# Reading the interface between a minibinder and Cas1

Cas1 is a CRISPR-associated endonuclease that helps bacteria capture fragments of foreign DNA. The target here came from Francisella tularensis, and the sequence may represent just one domain. The site centred on an exposed strand near its N-terminus and the hydrophobic surfaces on either side of that sheet.

Target sequence: MKHLIISEYGIYLGLESGRLVVKNKDDKKYFPLNRLATLSIAKKGVSFSSDLVEQFSLREIKLFFLDFRGVAHSMLVGANQHAVVQARINQYRYIDRNALTLSIKLIAAKIKNQRATLNYFNKHHKSINLLNAIEELKRVAQLIKNVKTLNDVLGYEGYAANIYFSSLAKDKFLSASFANREGRGLRRLLIVY

The starting minibinder, 63 residues long: DKIPGRLREMGGRLYVVYRIGAIIIIVPLGEVDPDVVVDEDYNDPEMLRLADNQLELMYEMEQ

Here is the predicted structure of the unmutated complex.
């Protein structure tokens, strides 16, 4: 679910073609209302249409008003009943749960192997970059256990891969390892990640 | 063109936070647009402060 914060003065919030429109005198941006959870107004001089507020209520999108510190002082919510929506959500959750559990286990194991590889290089080549990457991969490996969707699992995997390869490149290890992979057909191992 | 984003954590979940003009966008890591790239050297202190406050607010409301 997405969260938006309006961080400038003089913004109008409305509906155009079923989408959220965010505009000032010079610019206009569109956002779909699906997967929107909250919109927060951090500045004064922001206006919005009643049509937008109606859609926020029907879709259960929360509208917050923030003070100068960024702390919410008021909120608009709909008075809708949730019972029918919850029954449909429960039906879809069963189909995804087994794939999610397996995917979490597989990606957590991949991240553990990435950490082990960095520990091997760090054992032989002490580096703050490798230490920072090892700690961040440890954090990601713990956090992925709490993930609720397959898309999030893939996001954690992509972030972990970026940490892993960036740390090796930063300390020049990737250039040497990459040359060995290309020289011996190790390109296919990169595709597997 | 790639849009720089920052990684944030709240309640054991990872989010990407980025800015498009007047709008700060917070999405779960798995829902991030492919055009957004995590760049932890990207410095936008107002964005990070507002985003962290919003994530904390939502986490507290879920308790």
């Amino acid at each position: 679910m997405k969260h938006l914060i309006i961080s400038e003065y003089g913004i109008y919030l409305g509906l155009e073609s079923g989408r959220l429109v965010v505009k000032n005198k010079d610019d206009k941006k569109y956002f779909p209302l699906n997967r929107l959870a909250t919109l927060s107004i951090a500045k004064k001089g922001v206006s919005f249409s009643s049509d937008l507020v109606e859609q926020f209520s029907l879709r259960e999108i929360k509208l917050f008003f923030l003070d100068f510190r960024g702390v919410a002082h008021s909120m608009l919510v709909g008075a809708n009943q949730h019972a029918v929506v919850q029954a449909r959500i429960n039906q879809y959750r069963y189909i995804d749960r087994n794939a999610l559990t397996l995917s979490i286990k597989l990606i957590a194991a991949k991240i553990k192997n990435q950490r082990a590889t960095l520990n091997y290089f760090n054992k032989h080549h002490k580096s703050i970059n490798l230490l920072n990457a090892i700690e961040e991969l440890k954090r990601v490996a713990q956090l992925i256990k709490n993930v609720k969707t397959l898309n999030d699992v893939l996001g954690y995997e992509g972030y972990a891969a970026n940490i892993y390869f960036s740390s090796l490149a930063k300390d020049k290890f990737l250039s040497a390892s990459f040359a060995n992979r290309e020289g011996r057909g190790l390109r296919r191992l990169l595709i597997v990640y | 063109d790639k849009i720089p984003g920052r990684l944030r954590e709240m309640g054991g979940r990872l989010y990407v936070v980025y800015r498009i003009g007047a709008i700060i966008i917070i999405v779960p890591l798995g829902e991030v647009d492919p055009d957004v790239v995590v760049d932890e050297d990207y410095n936008d202190p107002e964005m990070l402060r507002l985003a962290d406050n919003q994530l904390e607010l939502m986490y507290e409301m879920e308790q």

Binder strand 3 paired with the target strand through backbone hydrogen bonds to Cas1 His3 and Ile5. The binder's helix lay across Cas1 Thr38 and Phe64, while strands 1 and 2 reached Cas1 Leu143, Tyr156 and Tyr159.

All structures and binding changes described here were computed, and none was measured in the lab. Each variant added substitutions to the template, meaning the best design up to that point.

## The paired strand and the helix

The first variant combined Ile23Tyr and Ile24Tyr in strand 3. Binder Ile23 had rested against Cas1 Leu4, Val22, Lys29 and Phe31, and binder Ile24 against Cas1 Ile5 and Ser7. The result was expected to be a stronger binder and became the template. Tyr24 kept its predecessor's contacts, while Tyr23 touched Cas1 Leu4, Ile6 and Val22. The pose also shifted, bringing strand 1 to Cas1 Phe165 and Phe178. This variant alone could not show which tyrosine helped.

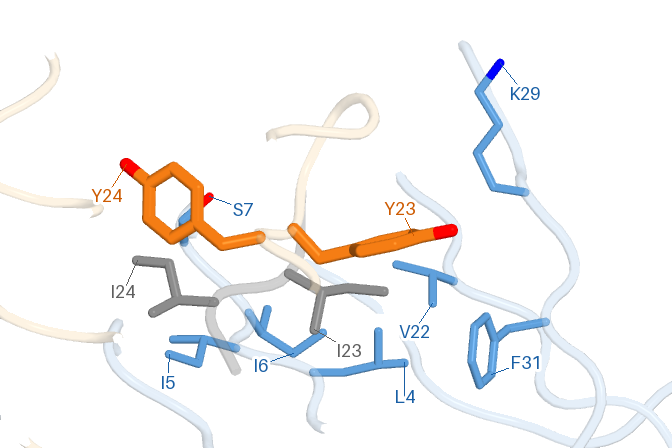
Ile23Tyr and Ile24Tyr beside Cas1 Leu4, Ile5, Val22 and Phe31, with old side chains gray, new ones orange and target residues blue. These views use one predicted model apiece and draw its polar contacts as dashes; the description keeps to bonds found in a majority of the models.

In the helix, Glu56Asp and Glu60Ala replaced glutamates that lay against Cas1 Leu189, with Glu56 also forming a salt bridge to Cas1 Arg188. The prediction was a weaker binder. Asp56 only grazed Cas1 Leu190 and Val192, and Ala60 met Cas1 Tyr92. The shorter aspartate may have been unable to reach the arginine, though either substitution could have been responsible.

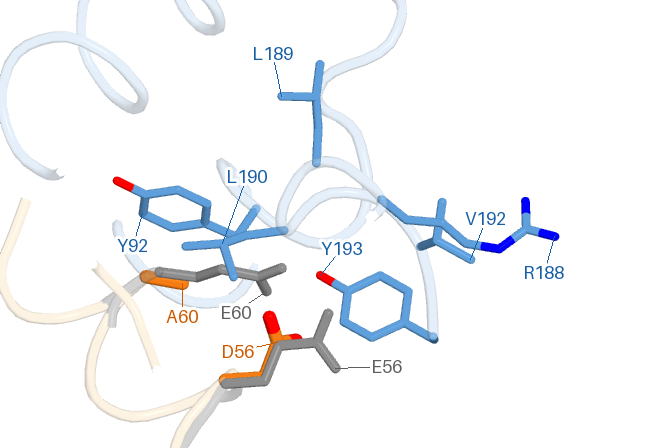
Glu56Asp and Glu60Ala with Cas1 Tyr92, Arg188 and Leu189.

Asn53Glu and Met61Leu came next, also in the helix. Asn53 had hydrogen-bonded to Cas1 Arg188, and Met61 had nestled among Cas1 Lys62, Phe64 and Met75. This variant, too, was expected to bind more weakly. Glu53 made only faint contact around Cas1 Gly70, and Leu61 lay against Cas1 Arg88. The lost hydrogen bond, or a poorer fit for branched leucine than for flexible methionine, could account for the decline.

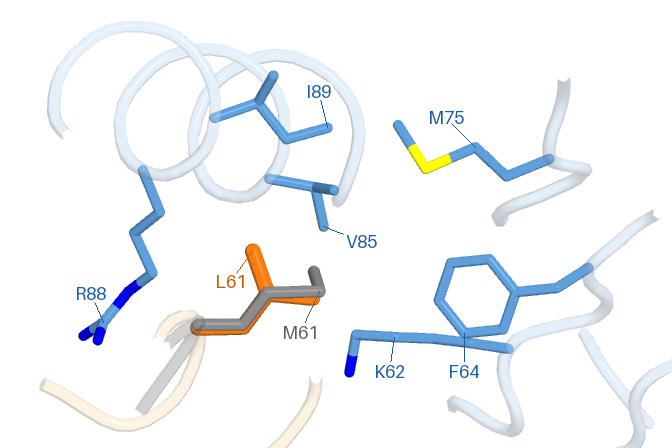
Met61Leu with Cas1 Lys62, Phe64, Met75 and Arg88.

Tyr59Asp changed a helix residue that had hydrogen-bonded to the backbone of Cas1 Leu106 and Lys110 and leaned on Cas1 Lys110 and Leu189. A much weaker binder was predicted, and it could not be placed reliably on the target. Aspartate probably lacked both the reach and the broad packing surface of the tyrosine.

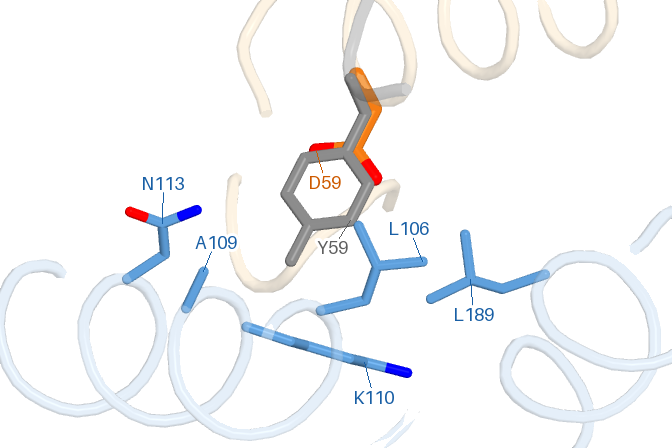
Tyr59Asp with Cas1 Leu106, Lys110 and Leu189.

Tyr23Ile restored the original residue in strand 3, where the tyrosine had touched Cas1 Leu4, Ile6 and Val22. Expected to be a stronger binder, this variant became the template. Ile23 regained Cas1 Phe31, and its branched shape, well suited to strands, may have fitted the patch better. The design now differed from the start only by Ile24Tyr, so that substitution was favorable by itself, although its unchanged contacts did not explain why.

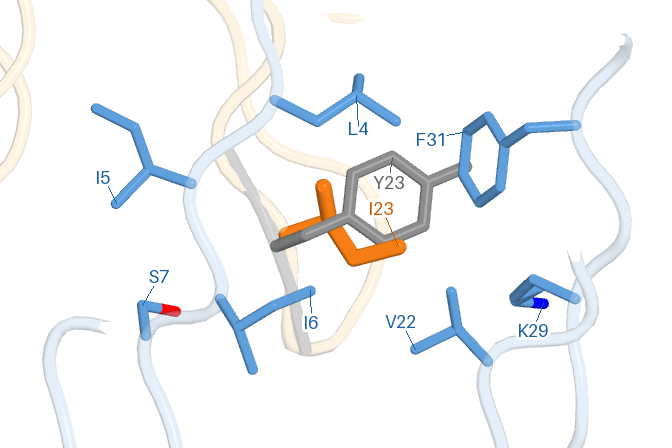
Tyr23Ile among Cas1 Leu4, Ile6, Val22 and Phe31.

Back in the helix, Arg49Thr shortened a side chain that had hydrogen-bonded to the backbone of Cas1 Arg69. Predicted binding fell sharply. Thr49 scarcely reached that residue, and the binder moved, losing strand 1 contacts with Cas1 Phe178 and Glu182. The long arginine may have acted as a tether that helped position the whole binder.

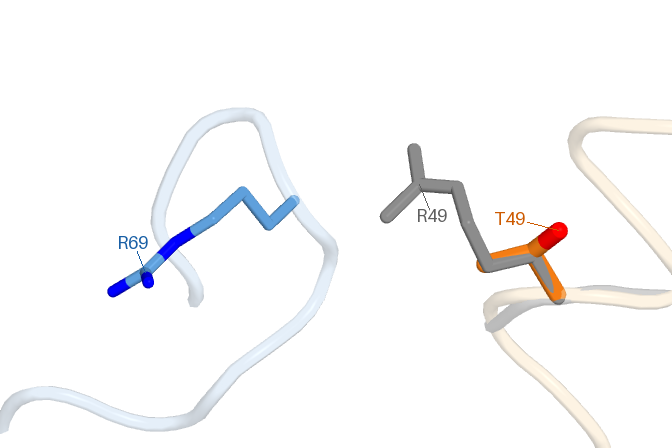
Arg49Thr near Cas1 Arg69, with the old binder laid onto the new pose.

## Across the binder's sheet and its surroundings

Leu14Glu in strand 2 was paired with Glu56Arg in the helix. Leu14 had sat against Cas1 Thr117 and Phe121, and Glu56 against Cas1 Leu189. Together they were expected to give a weaker binder. Neither new residue held a lasting contact, and the pose changed. A charge on a hydrophobic patch and an arginine near Cas1 Arg188 were both plausible causes.

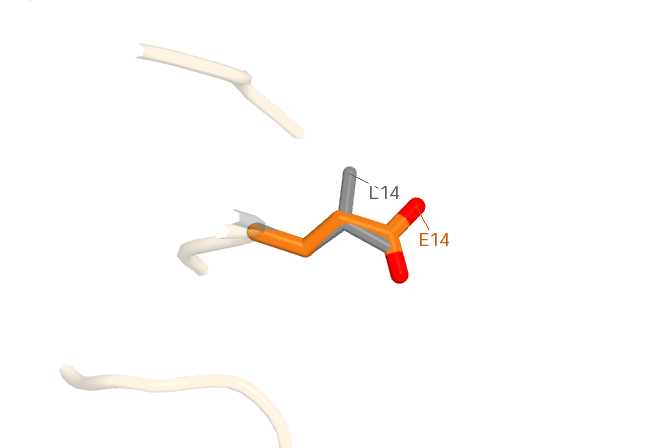
Leu14Glu, with the old binder overlaid on the new pose.

Arg19Glu in strand 2 and Glu31Ser in a loop altered residues that had formed salt bridges with Cas1 Glu8 and Arg35, respectively. The variant was predicted to bind far more weakly. Glu19 merely brushed Cas1 Ser7, and Ser31 had no consistent partner. Both bridges were gone, and an acid near Cas1 Glu8 may have added repulsion, but the effects could not be separated.

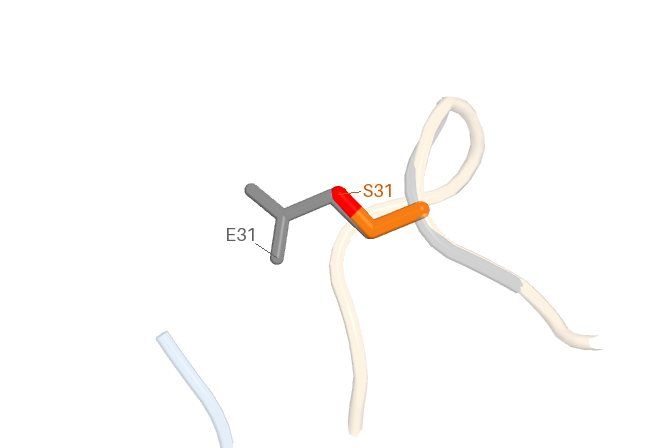
Glu31Ser, with the old binder superimposed on the new pose.

In strand 1, Arg8Val replaced the salt-bridge partner of Cas1 Glu182. Here the expectation was a much weaker binder. Val8 did not engage the target, and the binder shifted, losing the hydrogen bond from its Gly12 backbone to Cas1 Thr117. The charge pair may have helped hold this side of the template in place.

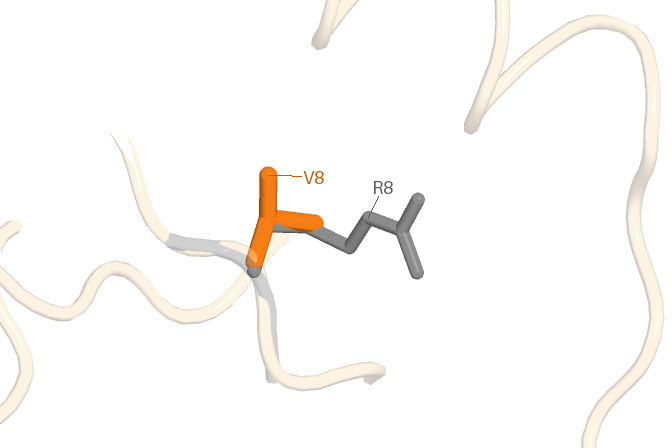
Arg8Val, with the old binder laid over the new pose.

Tyr24Phe and Ile26Tyr both fell in the paired strand, where Tyr24 had contacted Cas1 Ile5 and Ser7, and Ile26 had contacted Cas1 His3. A large loss of predicted binding followed. Yet both positions kept their backbone hydrogen bonds and packing, and Tyr26 added Cas1 Ile5. The local contacts did not explain the result, although the salt bridge from binder Arg19 to Cas1 Glu8 disappeared elsewhere.

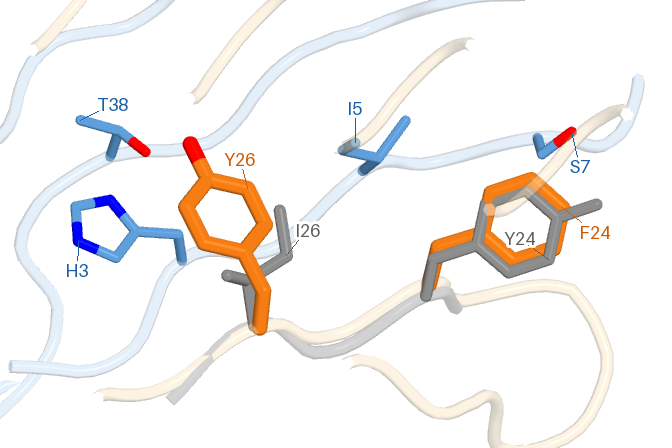
Tyr24Phe and Ile26Tyr with Cas1 His3, Ile5, Ser7 and Thr38.

Arg13Met in strand 2 came with Ile23Trp in strand 3. Arg13 had lain along Cas1 Asn113, and Ile23 against Cas1 Leu4, Val22 and Phe31. This variant was expected to be a far weaker binder, and no dependable pose emerged. Tryptophan may have been too bulky, consistent with isoleucine's advantage over tyrosine there, but the methionine could also have contributed.

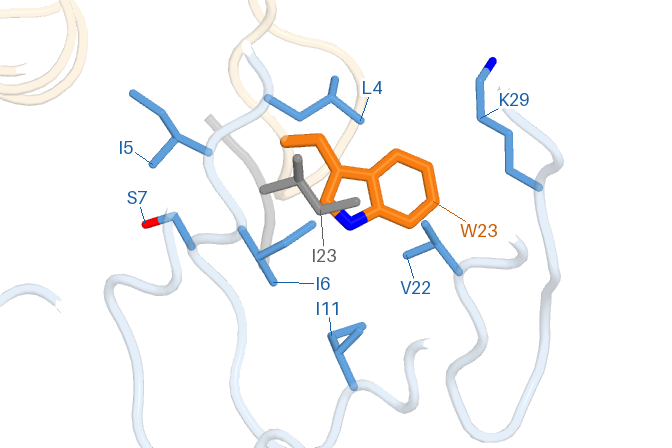
Ile23Trp with Cas1 Leu4, Ile6, Val22 and Lys29.

Leu55Arg changed a helix residue that had only skimmed Cas1 His3. The prediction was much weaker binding, with no trustworthy placement on the target. So slight a contact could not explain this. The leucine may have supported the binder's own fold, or the new charge may have been hard to accommodate.

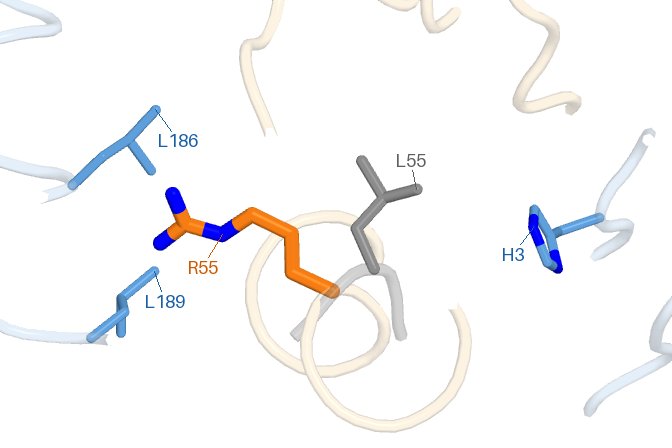
Leu55Arg near Cas1 His3, Leu186 and Leu189, with the variant laid onto the earlier design's pose.

Leu14Lys returned to the strand 2 leucine that faced Cas1 Thr117 and Phe121. On its own, it was expected to make a much weaker binder. Lys14 found no stable partner, and strand 1 lost Cas1 Phe178 and Glu182 as the pose moved. Neither lysine nor the earlier glutamate held this patch, suggesting that it suited a hydrophobic side chain.

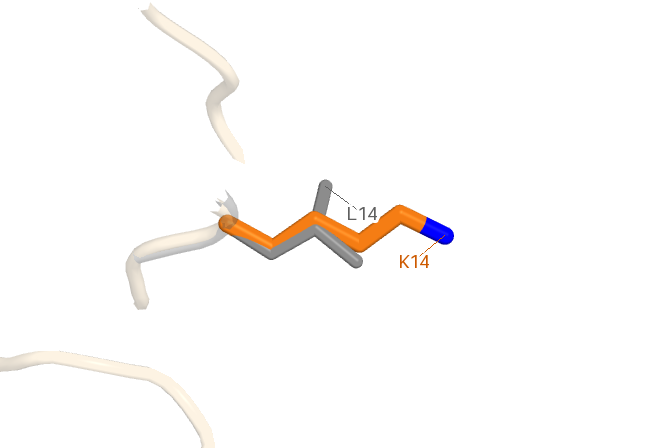
Leu14Lys, with the old binder overlaid on the new pose.

## The helix face and the flanking contacts

Leu57Met altered a helix residue that had rested on Cas1 Phe64. The variant was expected to be a stronger binder and was carried forward as the template. Met57 kept that contact and reached Cas1 Ala72, while binder Met61 regained Cas1 Phe64 and binder Ile23 picked up Cas1 Ile6. The longer, more flexible side chain probably covered this hydrophobic surface more fully.

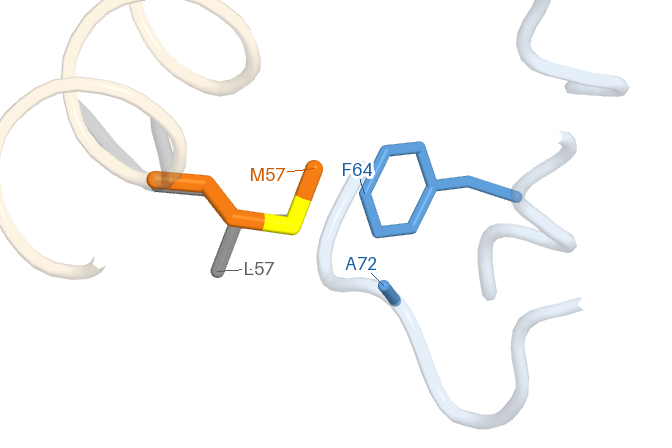
Leu57Met with Cas1 Phe64 and Ala72.

Glu9Tyr in strand 1 was combined with Glu60Tyr in the helix. Glu9 had touched Cas1 Phe165 while sitting near the like charge of Cas1 Glu182, and Glu60 had lightly brushed Cas1 Gln91, Leu106 and Leu189. Modelled binding was far weaker. Neither tyrosine settled against the target, and the binder slid away from Cas1 Asn113, Thr117 and Phe178. Any relief of charge repulsion was apparently outweighed, perhaps by the bulk of one or both rings.

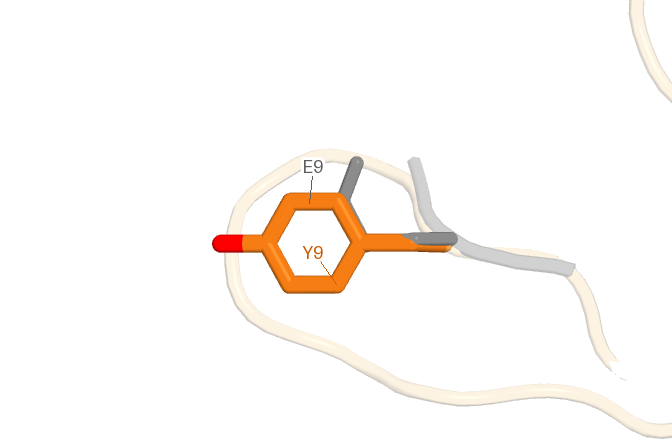
Glu9Tyr, with the old binder superimposed on the new pose.

Gly12Glu and Glu40Asn both lay in loops. The Gly12 backbone had hydrogen-bonded to Cas1 Thr117, and Glu40 had formed a salt bridge with Cas1 Arg181. The pair was expected to yield a much weaker binder. Both interactions vanished as the pose changed. The turn may have needed glycine's backbone freedom, and neutral asparagine could not preserve a salt bridge, so either might have mattered.

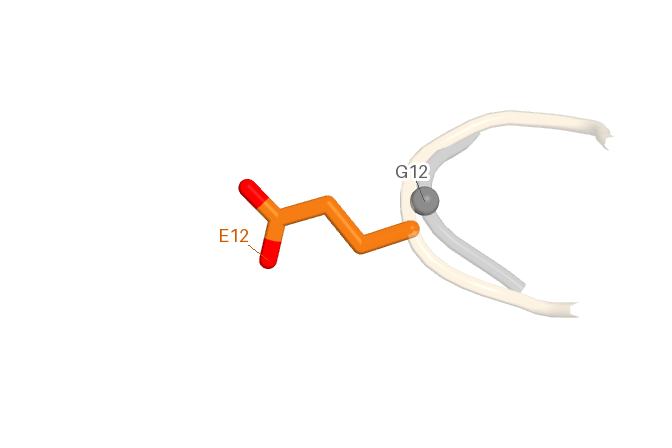
Gly12Glu, with the old binder laid onto the new pose.

Tyr59Asp and Met61Leu were then tried together in the helix. Tyr59 had bonded to the backbone of Cas1 Leu106 and Lys110 and pressed against Cas1 Ala109 and Lys110, while Met61 had touched Cas1 Phe64. A far weaker binder was predicted. In the shifted pose, Leu61 contacted Cas1 Phe64 and Ala116, but Asp59 held nothing steadily. Since Tyr59Asp alone had been very damaging on an earlier template, it was the likelier main cause.

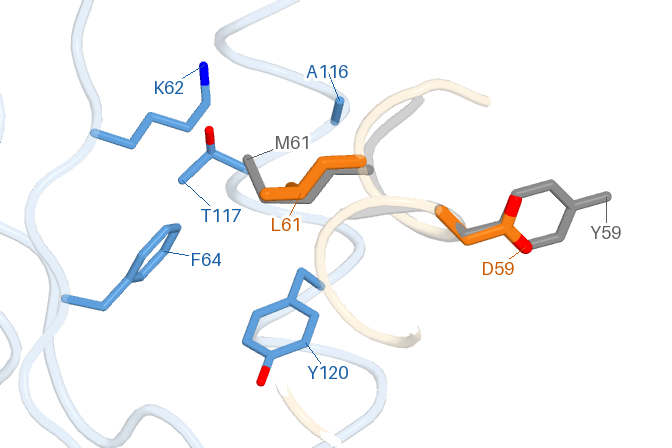
Tyr59Asp and Met61Leu near Cas1 Lys62, Phe64 and Ala116, with the old binder laid onto the new pose.

## The whole interface

The best design carried Ile24Tyr and Leu57Met. Its interface was confidently predicted, and it was expected to be a much stronger binder than the starting design.

Final sequence: DKIPGRLREMGGRLYVVYRIGAIYIIVPLGEVDPDVVVDEDYNDPEMLRLADNQLEMMYEMEQ

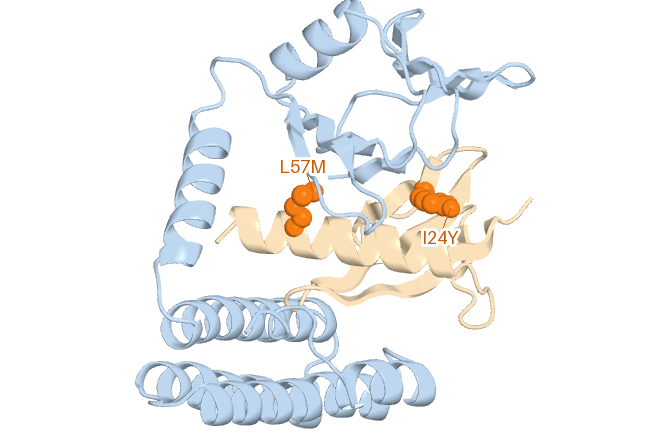
The final complex, with Cas1 pale blue, the binder pale orange and the side chains that differ from the start as orange spheres.

The predictions favored a binder that extended the Cas1 sheet through the backbones of binder positions 22, 24 and 26. Isoleucine suited position 23, against Cas1 Leu4, Val22 and Phe31, whereas tyrosine was preferred to isoleucine at position 24.

Along the binder's helix, they favored methionine at 57, alongside Met58 and Met61 over Cas1 Phe64, with Arg49 and Tyr59 reaching the target backbone. On the flank, they favored a hydrophobic residue at binder position 14, facing Cas1 Phe121, and arginine at 8, although its salt bridge was absent from the final model. Support for keeping binder Gly12, Arg19, Glu31, Glu40, Asn53 and Glu56 was less direct, because each was changed only alongside another residue.

The changes to avoid, by these predictions, were a charge at binder position 14, arginine at 55, large aromatic rings at 23, and short replacements for the far-reaching side chains at 8, 49 and 59.